Student: The target is a cystatin domain-containing protein from Vibrio caribbeanicus: MKTSVIISIIASATLFGCSNAATSISNQKEQSYICQNKALAGGWSASDVTPEAKQAIALVIEKMGDDAELKRIDLVRIQIVSGMNYAVQFTLKNGEQWHAIVYRNLSNEYSIVEPAKLGILCQ

The starting minibinder is: SVEELKKLFEEVIKMAEEHLKRQKEKNKEEPDYYKEEEIKNNKNFIKVLKELKKKVKELKKNKKLFKEEFKHFGLDEKIIKEIEKIIDQ

Here is the predicted structure of the unmutated complex.
Amino acid sequence: MKTSVIISIIASATLFGCSNAATSISNQKEQSYICQNKALAGGWSASDVTPEAKQAIALVIEKMGDDAELKRIDLVRIQIVSGMNYAVQFTLKNGEQWHAIVYRNLSNEYSIVEPAKLGILCQ
Amino acid sequence: SVEELKKLFEEVIKMAEEHLKRQKEKNKEEPDYYKEEEIKNNKNFIKVLKELKKKVKELKKNKKLFKEEFKHFGLDEKIIKEIEKIIDQ
Repeated sequence: MKTSVIISIIASATLFGCSNAATSISNQKEQSYICQNKALAGGWSASDVTPEAKQAIALVIEKMGDDAELKRIDLVRIQIVSGMNYAVQFTLKNGEQWHAIVYRNLSNEYSIVEPAKLGILCQ
Repeated sequence: SVEELKKLFEEVIKMAEEHLKRQKEKNKEEPDYYKEEEIKNNKNFIKVLKELKKKVKELKKNKKLFKEEFKHFGLDEKIIKEIEKIIDQ
């Protein structure tokens, strides 16, 4: 039985997602851009908690597992692209604060851009 | 295609106009929730997108790389930077 080829394909896809050493430095710069107090045209800007933002957060919560229960939504920032990027901060019932990035495309399909990370979005 | 890029601009403009409406409505409920600068920046974004939509043919003619970027418009930070430079000068 030569099922090794299938495993190699899966491992290769995983490796594409894991070239992140430069990403650490990029993430600090990208987080700074998300949190700018003065929104630039076509950049990140403030948002209230819309139904679409709630749906983005629900996807993140679902992916965090059965133990994650939302207590409150702390912060929503948006970026209009060909769709909408949502950078969100929320608090779970266990008191932990998390943040994530979700993309909603023009067909209203949601996908996670950056999975939940412990900590606040903006200092 | 030119038609696909025009439709993409139309849909992005529509999203920005919906957000502008929400910004104004929220400020009626909670004064100064959105600062006037944020509203002005969104208005300017809409104006720039409308001008780019009119010029899609010229943008497509000028560079092969622009044609490929316009096929994938909205996922590329370069276009956001160009818009920002035009407005923030």

Tutor: All structures and binding effects here are computed predictions, not measurements.

Student: Binder E84, in helix 4, has no steady target contact. Would E84→L give a stronger or weaker binder?

Tutor: Neither; predicted binding is comparable. The pose shifts and binder E82 meets target S82, but leucine makes no lasting contact. The starting design remains the parent sequence.

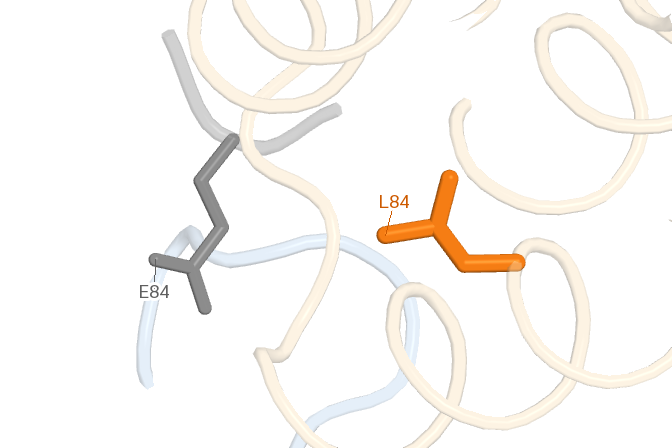
E84→L, with the old binder overlaid on the new pose, old side chain gray and new orange; target residues, blue elsewhere, are too distant to appear. The close-ups each come from a single predicted structure, whose polar contacts are dashed; the text counts only contacts that most of the models share.

Student: Is binding diminished with E84→D instead?

Tutor: No, it is predicted to be greatly enhanced, and this becomes the parent sequence. The pose shifts and binder M15 reaches target I80. Aspartate has no steady contact itself, so the cause is unclear.

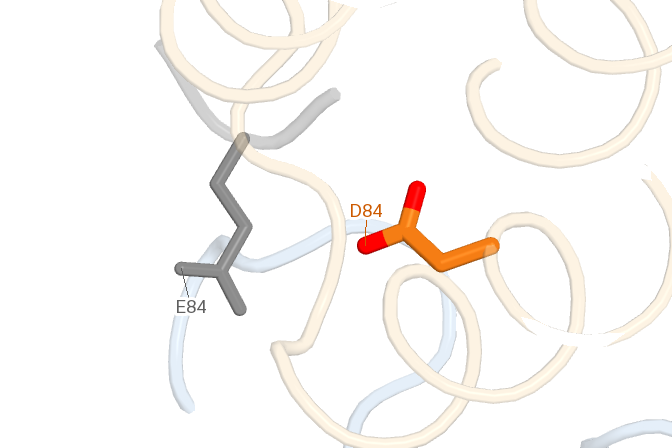
E84→D, overlaid on the new pose, with no target residue nearby.

Student: Binder L8 rests on target S82, E82 hydrogen-bonds to it, V12 grazes I80 through S82, and E38 grazes N37 and A46. Is L8→I, V12→E, E38→N plus E82→L better, worse or a tie?

Tutor: Far worse in prediction, with no reliable pose. Charge near a hydrophobic patch or lost hydrogen bonds could contribute, but no change is isolated.

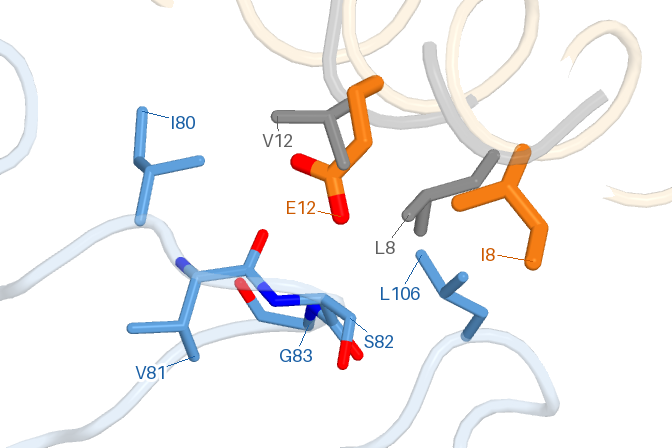
V12→E and L8→I, overlaid on the earlier pose, near target I80, V81 and S82.

Student: Binder R22 touches target T50 and salt-bridges E52, while loop residue D76 hydrogen-bonds to target Y33, Q79 and A41. Is the effect of R22→K with D76→Y positive, negative or null?

Tutor: Strongly negative for predicted affinity, and the placement becomes uncertain. Tyrosine may not fit aspartate's polar niche, though the lysine could also be responsible.

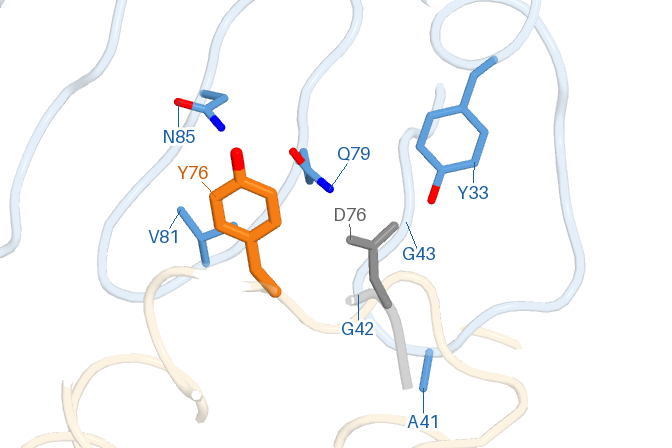
D76→Y, overlaid on the earlier pose, near target Y33, A41 and Q79.

Student: Binder M15, in helix 1, lies against target I80, G83 and M84. Does M15→L improve the fit?

Tutor: Yes, modelled binding improves, and the change is kept. Leucine retains I80 and G83; its less flexible side chain may settle there more easily.

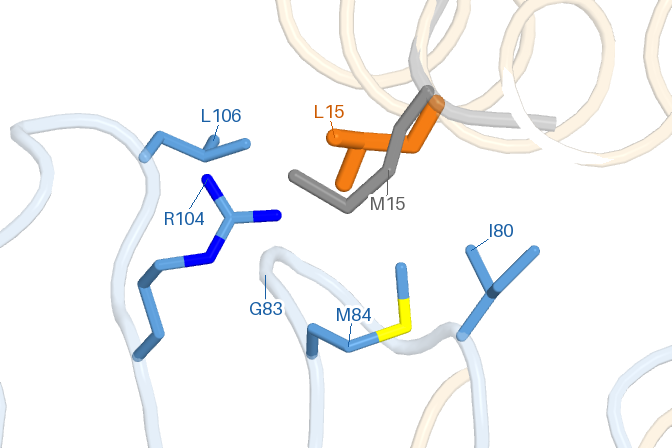
M15→L beside target I80, G83 and M84.

Student: A turn along, binder H19 touches target I78. Would H19→Y bind more strongly or weakly?

Tutor: More weakly, by prediction. Tyrosine adds target I80 and a hydrogen bond to A46's backbone, while binder E38 loses its bond to target N37. These contacts don't clearly explain the decline.

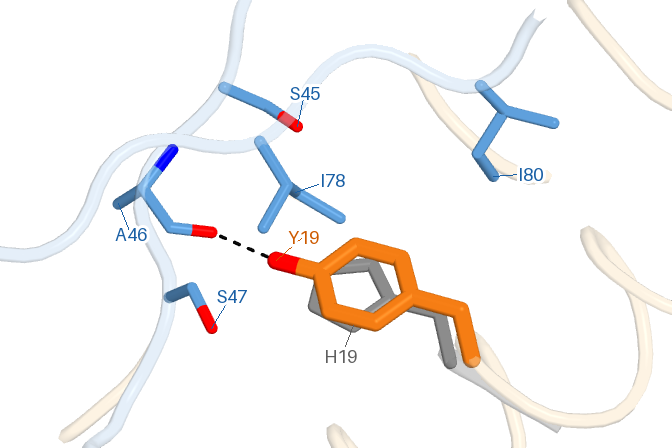
H19→Y beside target A46, I78 and I80.

Student: Binder E82, in helix 4, hydrogen-bonds to target S82's side chain and backbone. Does E82→R diminish binding?

Tutor: Yes, sharply in the prediction. Arginine makes no steady contact, plausibly because it cannot replace glutamate as a hydrogen-bond acceptor.

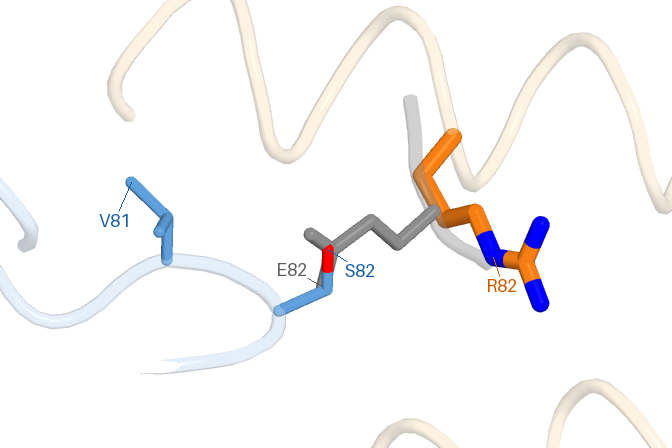
E82→R near target V81 and S82.

Student: Binder loop residue L75 just brushes target A41. How would you tag L75→F: better, worse or tie?

Tutor: Predicted binding is much worse. The ring packs against A41, but the binder's E38 loses its bond to target N37. Extra bulk may suit this loop poorly.

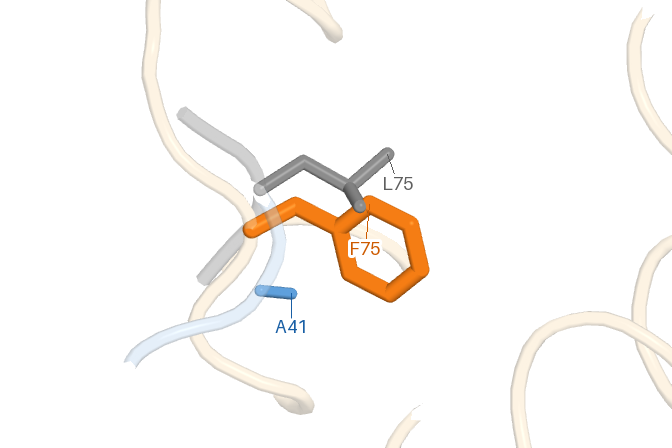
L75→F beside target A41.

Student: Binder V12 skims target I80 through S82, and V56, in helix 2, has no steady contact. What is the effect of V12→I with V56→A?

Tutor: Positive for computed affinity, so both join the parent sequence. Isoleucine sits against target V81 and S82, perhaps filling spare room, though its contribution isn't isolated. The E38 bond disappears here too, so losing it need not be costly.

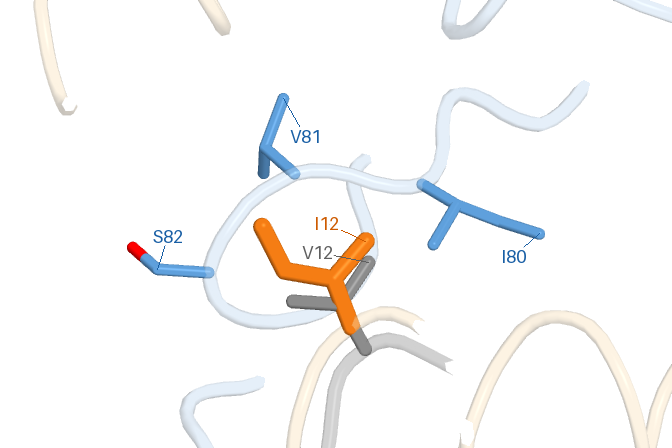
V12→I beside target I80, V81 and S82.

Student: Binder H19 touches target I78, E38 grazes A46, and K60 and D84 lack steady contacts. Do H19→Y, E38→D, K60→D and D84→E together improve complementarity?

Tutor: Yes, predicted binding improves, and all four carry forward. Tyrosine covers target I78 and I80, while binder D38 only skims N37 and A46. Earlier, tyrosine alone hurt and D84 helped, so context seems to matter and no single change earns the credit.

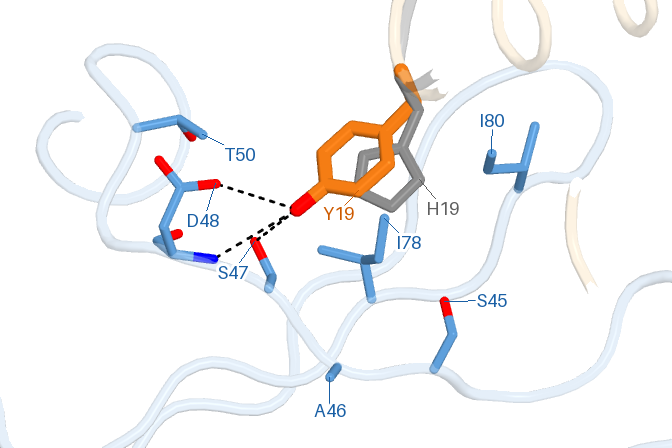
H19→Y with target A46, D48, I78 and I80.

Student: Binder L15 contacts target I80, G83 and L106, and F45, in helix 2, covers A41, G42 and I80. Is L15→I with F45→A stronger or weaker?

Tutor: Much weaker, as modelled. Isoleucine keeps its partners, alanine retains only A41, and the pose shifts. Losing the ring's hydrophobic surface is the likelier cause, though unproven.

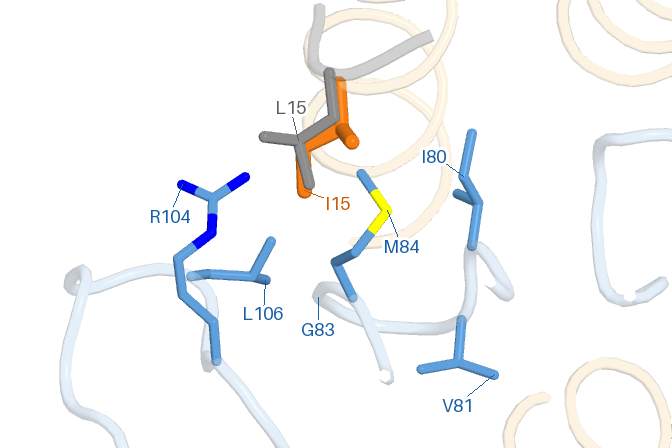
L15→I beside target I80, G83 and L106.

Student: Binder E37, in helix 2, lightly touches target N37. Is binding diminished by E37→R?

Tutor: Yes, a large drop is predicted. Arginine leans on N37, but binder Y33 loses its packing against target D48, and Y34 against A46 and S47. The new contact may come at that loop's expense.

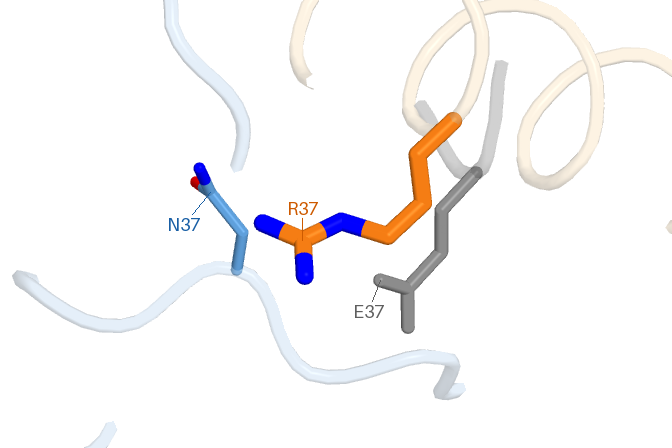
E37→R, overlaid on the new pose, beside target N37.

Student: Binder E11, in helix 1, rests on target L106, and E82 now only grazes S82. Better, worse or tie for E11→A with E82→R?

Tutor: Far worse, predictions say, although alanine keeps L106 and arginine hydrogen-bonds to S82. Binder R22 switches its salt bridge from target E52 to D48. Both variants with R82 fare badly, which casts suspicion on it.

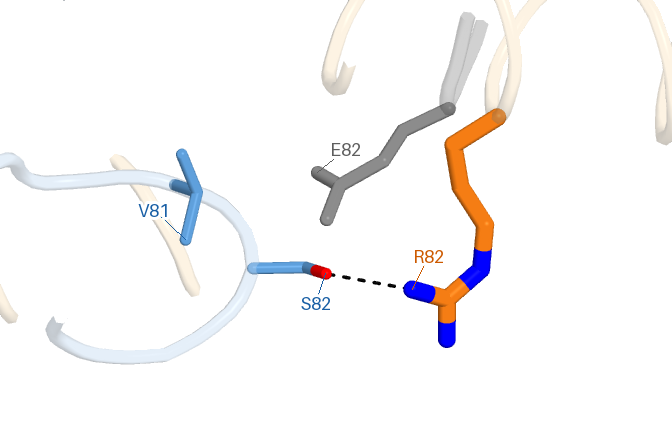
E82→R beside target V81 and S82.

Student: Binder loop residue Y34 lies along target A46, S47 and D48, hydrogen-bonding to D48's backbone and side chain. Is Y34→R positive, negative or null?

Tutor: Strongly negative for expected affinity. Arginine merely brushes target N37, and binder Y33 loses D48 too. Opposite charge apparently cannot replace a flat ring with a well-placed hydroxyl.

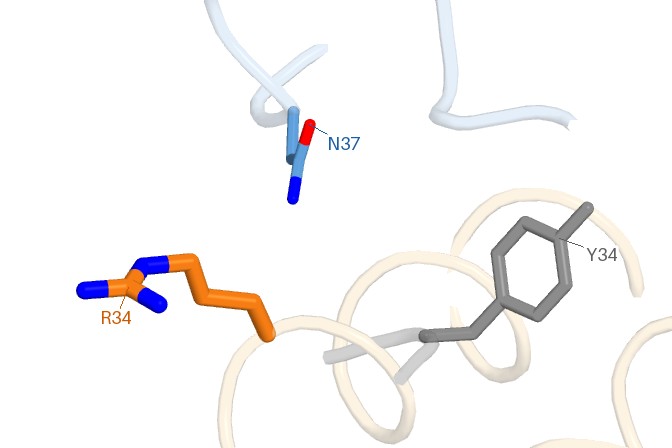
Y34→R, overlaid on the new pose, near target N37.

Student: Binder L75 hardly reaches target A41. Does L75→N improve the fit?

Tutor: No, modelled binding worsens greatly. The pose shifts, asparagine meets target Y33, and binder G74 loses its backbone bond to A41. Since phenylalanine also hurts, leucine's size and hydrophobicity may together position this loop.

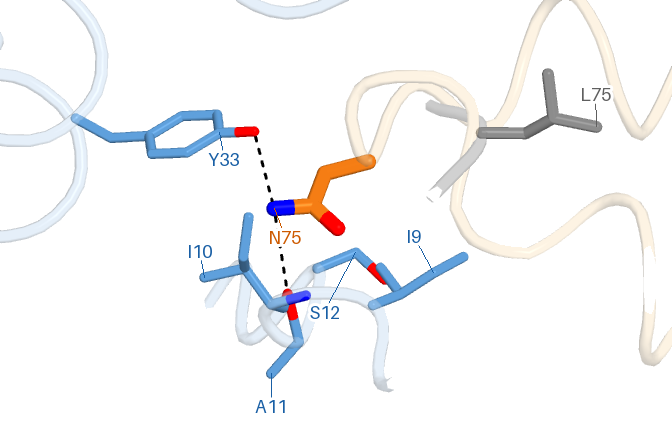
L75→N, overlaid on the new pose, near target Y33 and I9 through S12.

Student: Binder N41, in helix 2, skims target N37 and A39. Stronger or weaker with N41→S?

Tutor: Neither; predicted binding is comparable, and the parent sequence stays. Serine has no steady contact, suggesting those light touches contribute little.

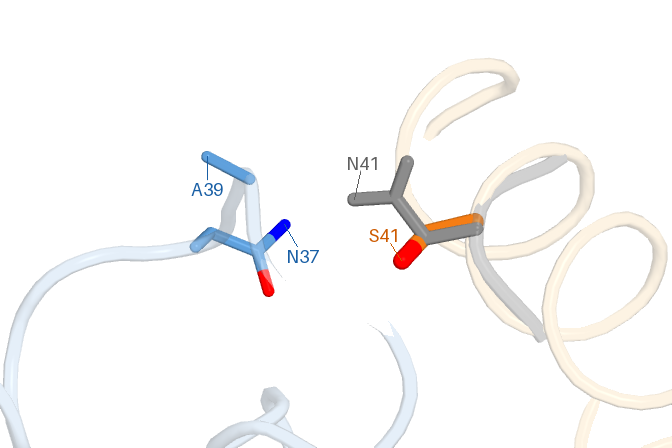
N41→S near target N37 and A39.

Student: Binder I12 touches target V81, E37 grazes N37, F45 covers A41, G42 and I80, and G74 bonds to A41's backbone. Do I12→L, E37→W, F45→L and G74→Y diminish binding?

Tutor: Yes, severely in the prediction. Both leucines keep the old contacts and tryptophan spans target N37 through A39, but tyrosine loses the backbone bond, and binder K78 releases target Q79. The loop may need glycine's flexibility, though any of these changes could contribute.

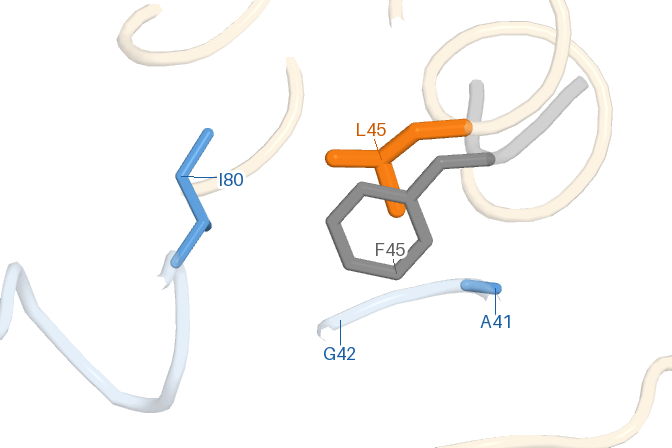
F45→L beside target A41, G42 and I80.

Student: Which design is best overall?

Tutor: The one carrying V12→I, M15→L, H19→Y, E38→D, V56→A and K60→D, predicted to bind far better than the start: SVEELKKLFEEIIKLAEEYLKRQKEKNKEEPDYYKEEDIKNNKNFIKVLKELKKKAKELDKNKKLFKEEFKHFGLDEKIIKEIEKIIDQ

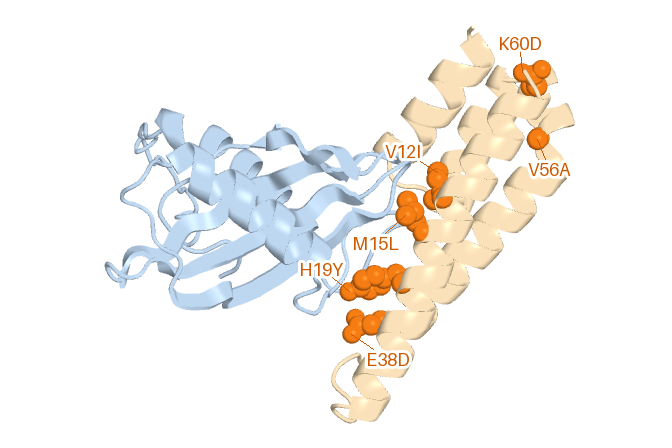
The final complex, with the target pale blue, the binder pale orange and side chains differing from the start as orange spheres.

Student: What does this target want from a binder?

Tutor: The predictions favor hydrophobic side chains at binder I12, L15, Y19 and F45, covering target I78, I80, V81, G83, L106 and A41. They favor binder Y34 against target D48, with R22 near E52. They also favor an intact binder loop of G74, L75 and D76, bonding to target A41, Y33 and Q79.

They disfavor arginine at binder positions 34, 37 and 82, and phenylalanine or asparagine at 75. Shrinking F45 or putting tyrosine at 74 or 76 also looks risky, though that evidence comes only from combined changes.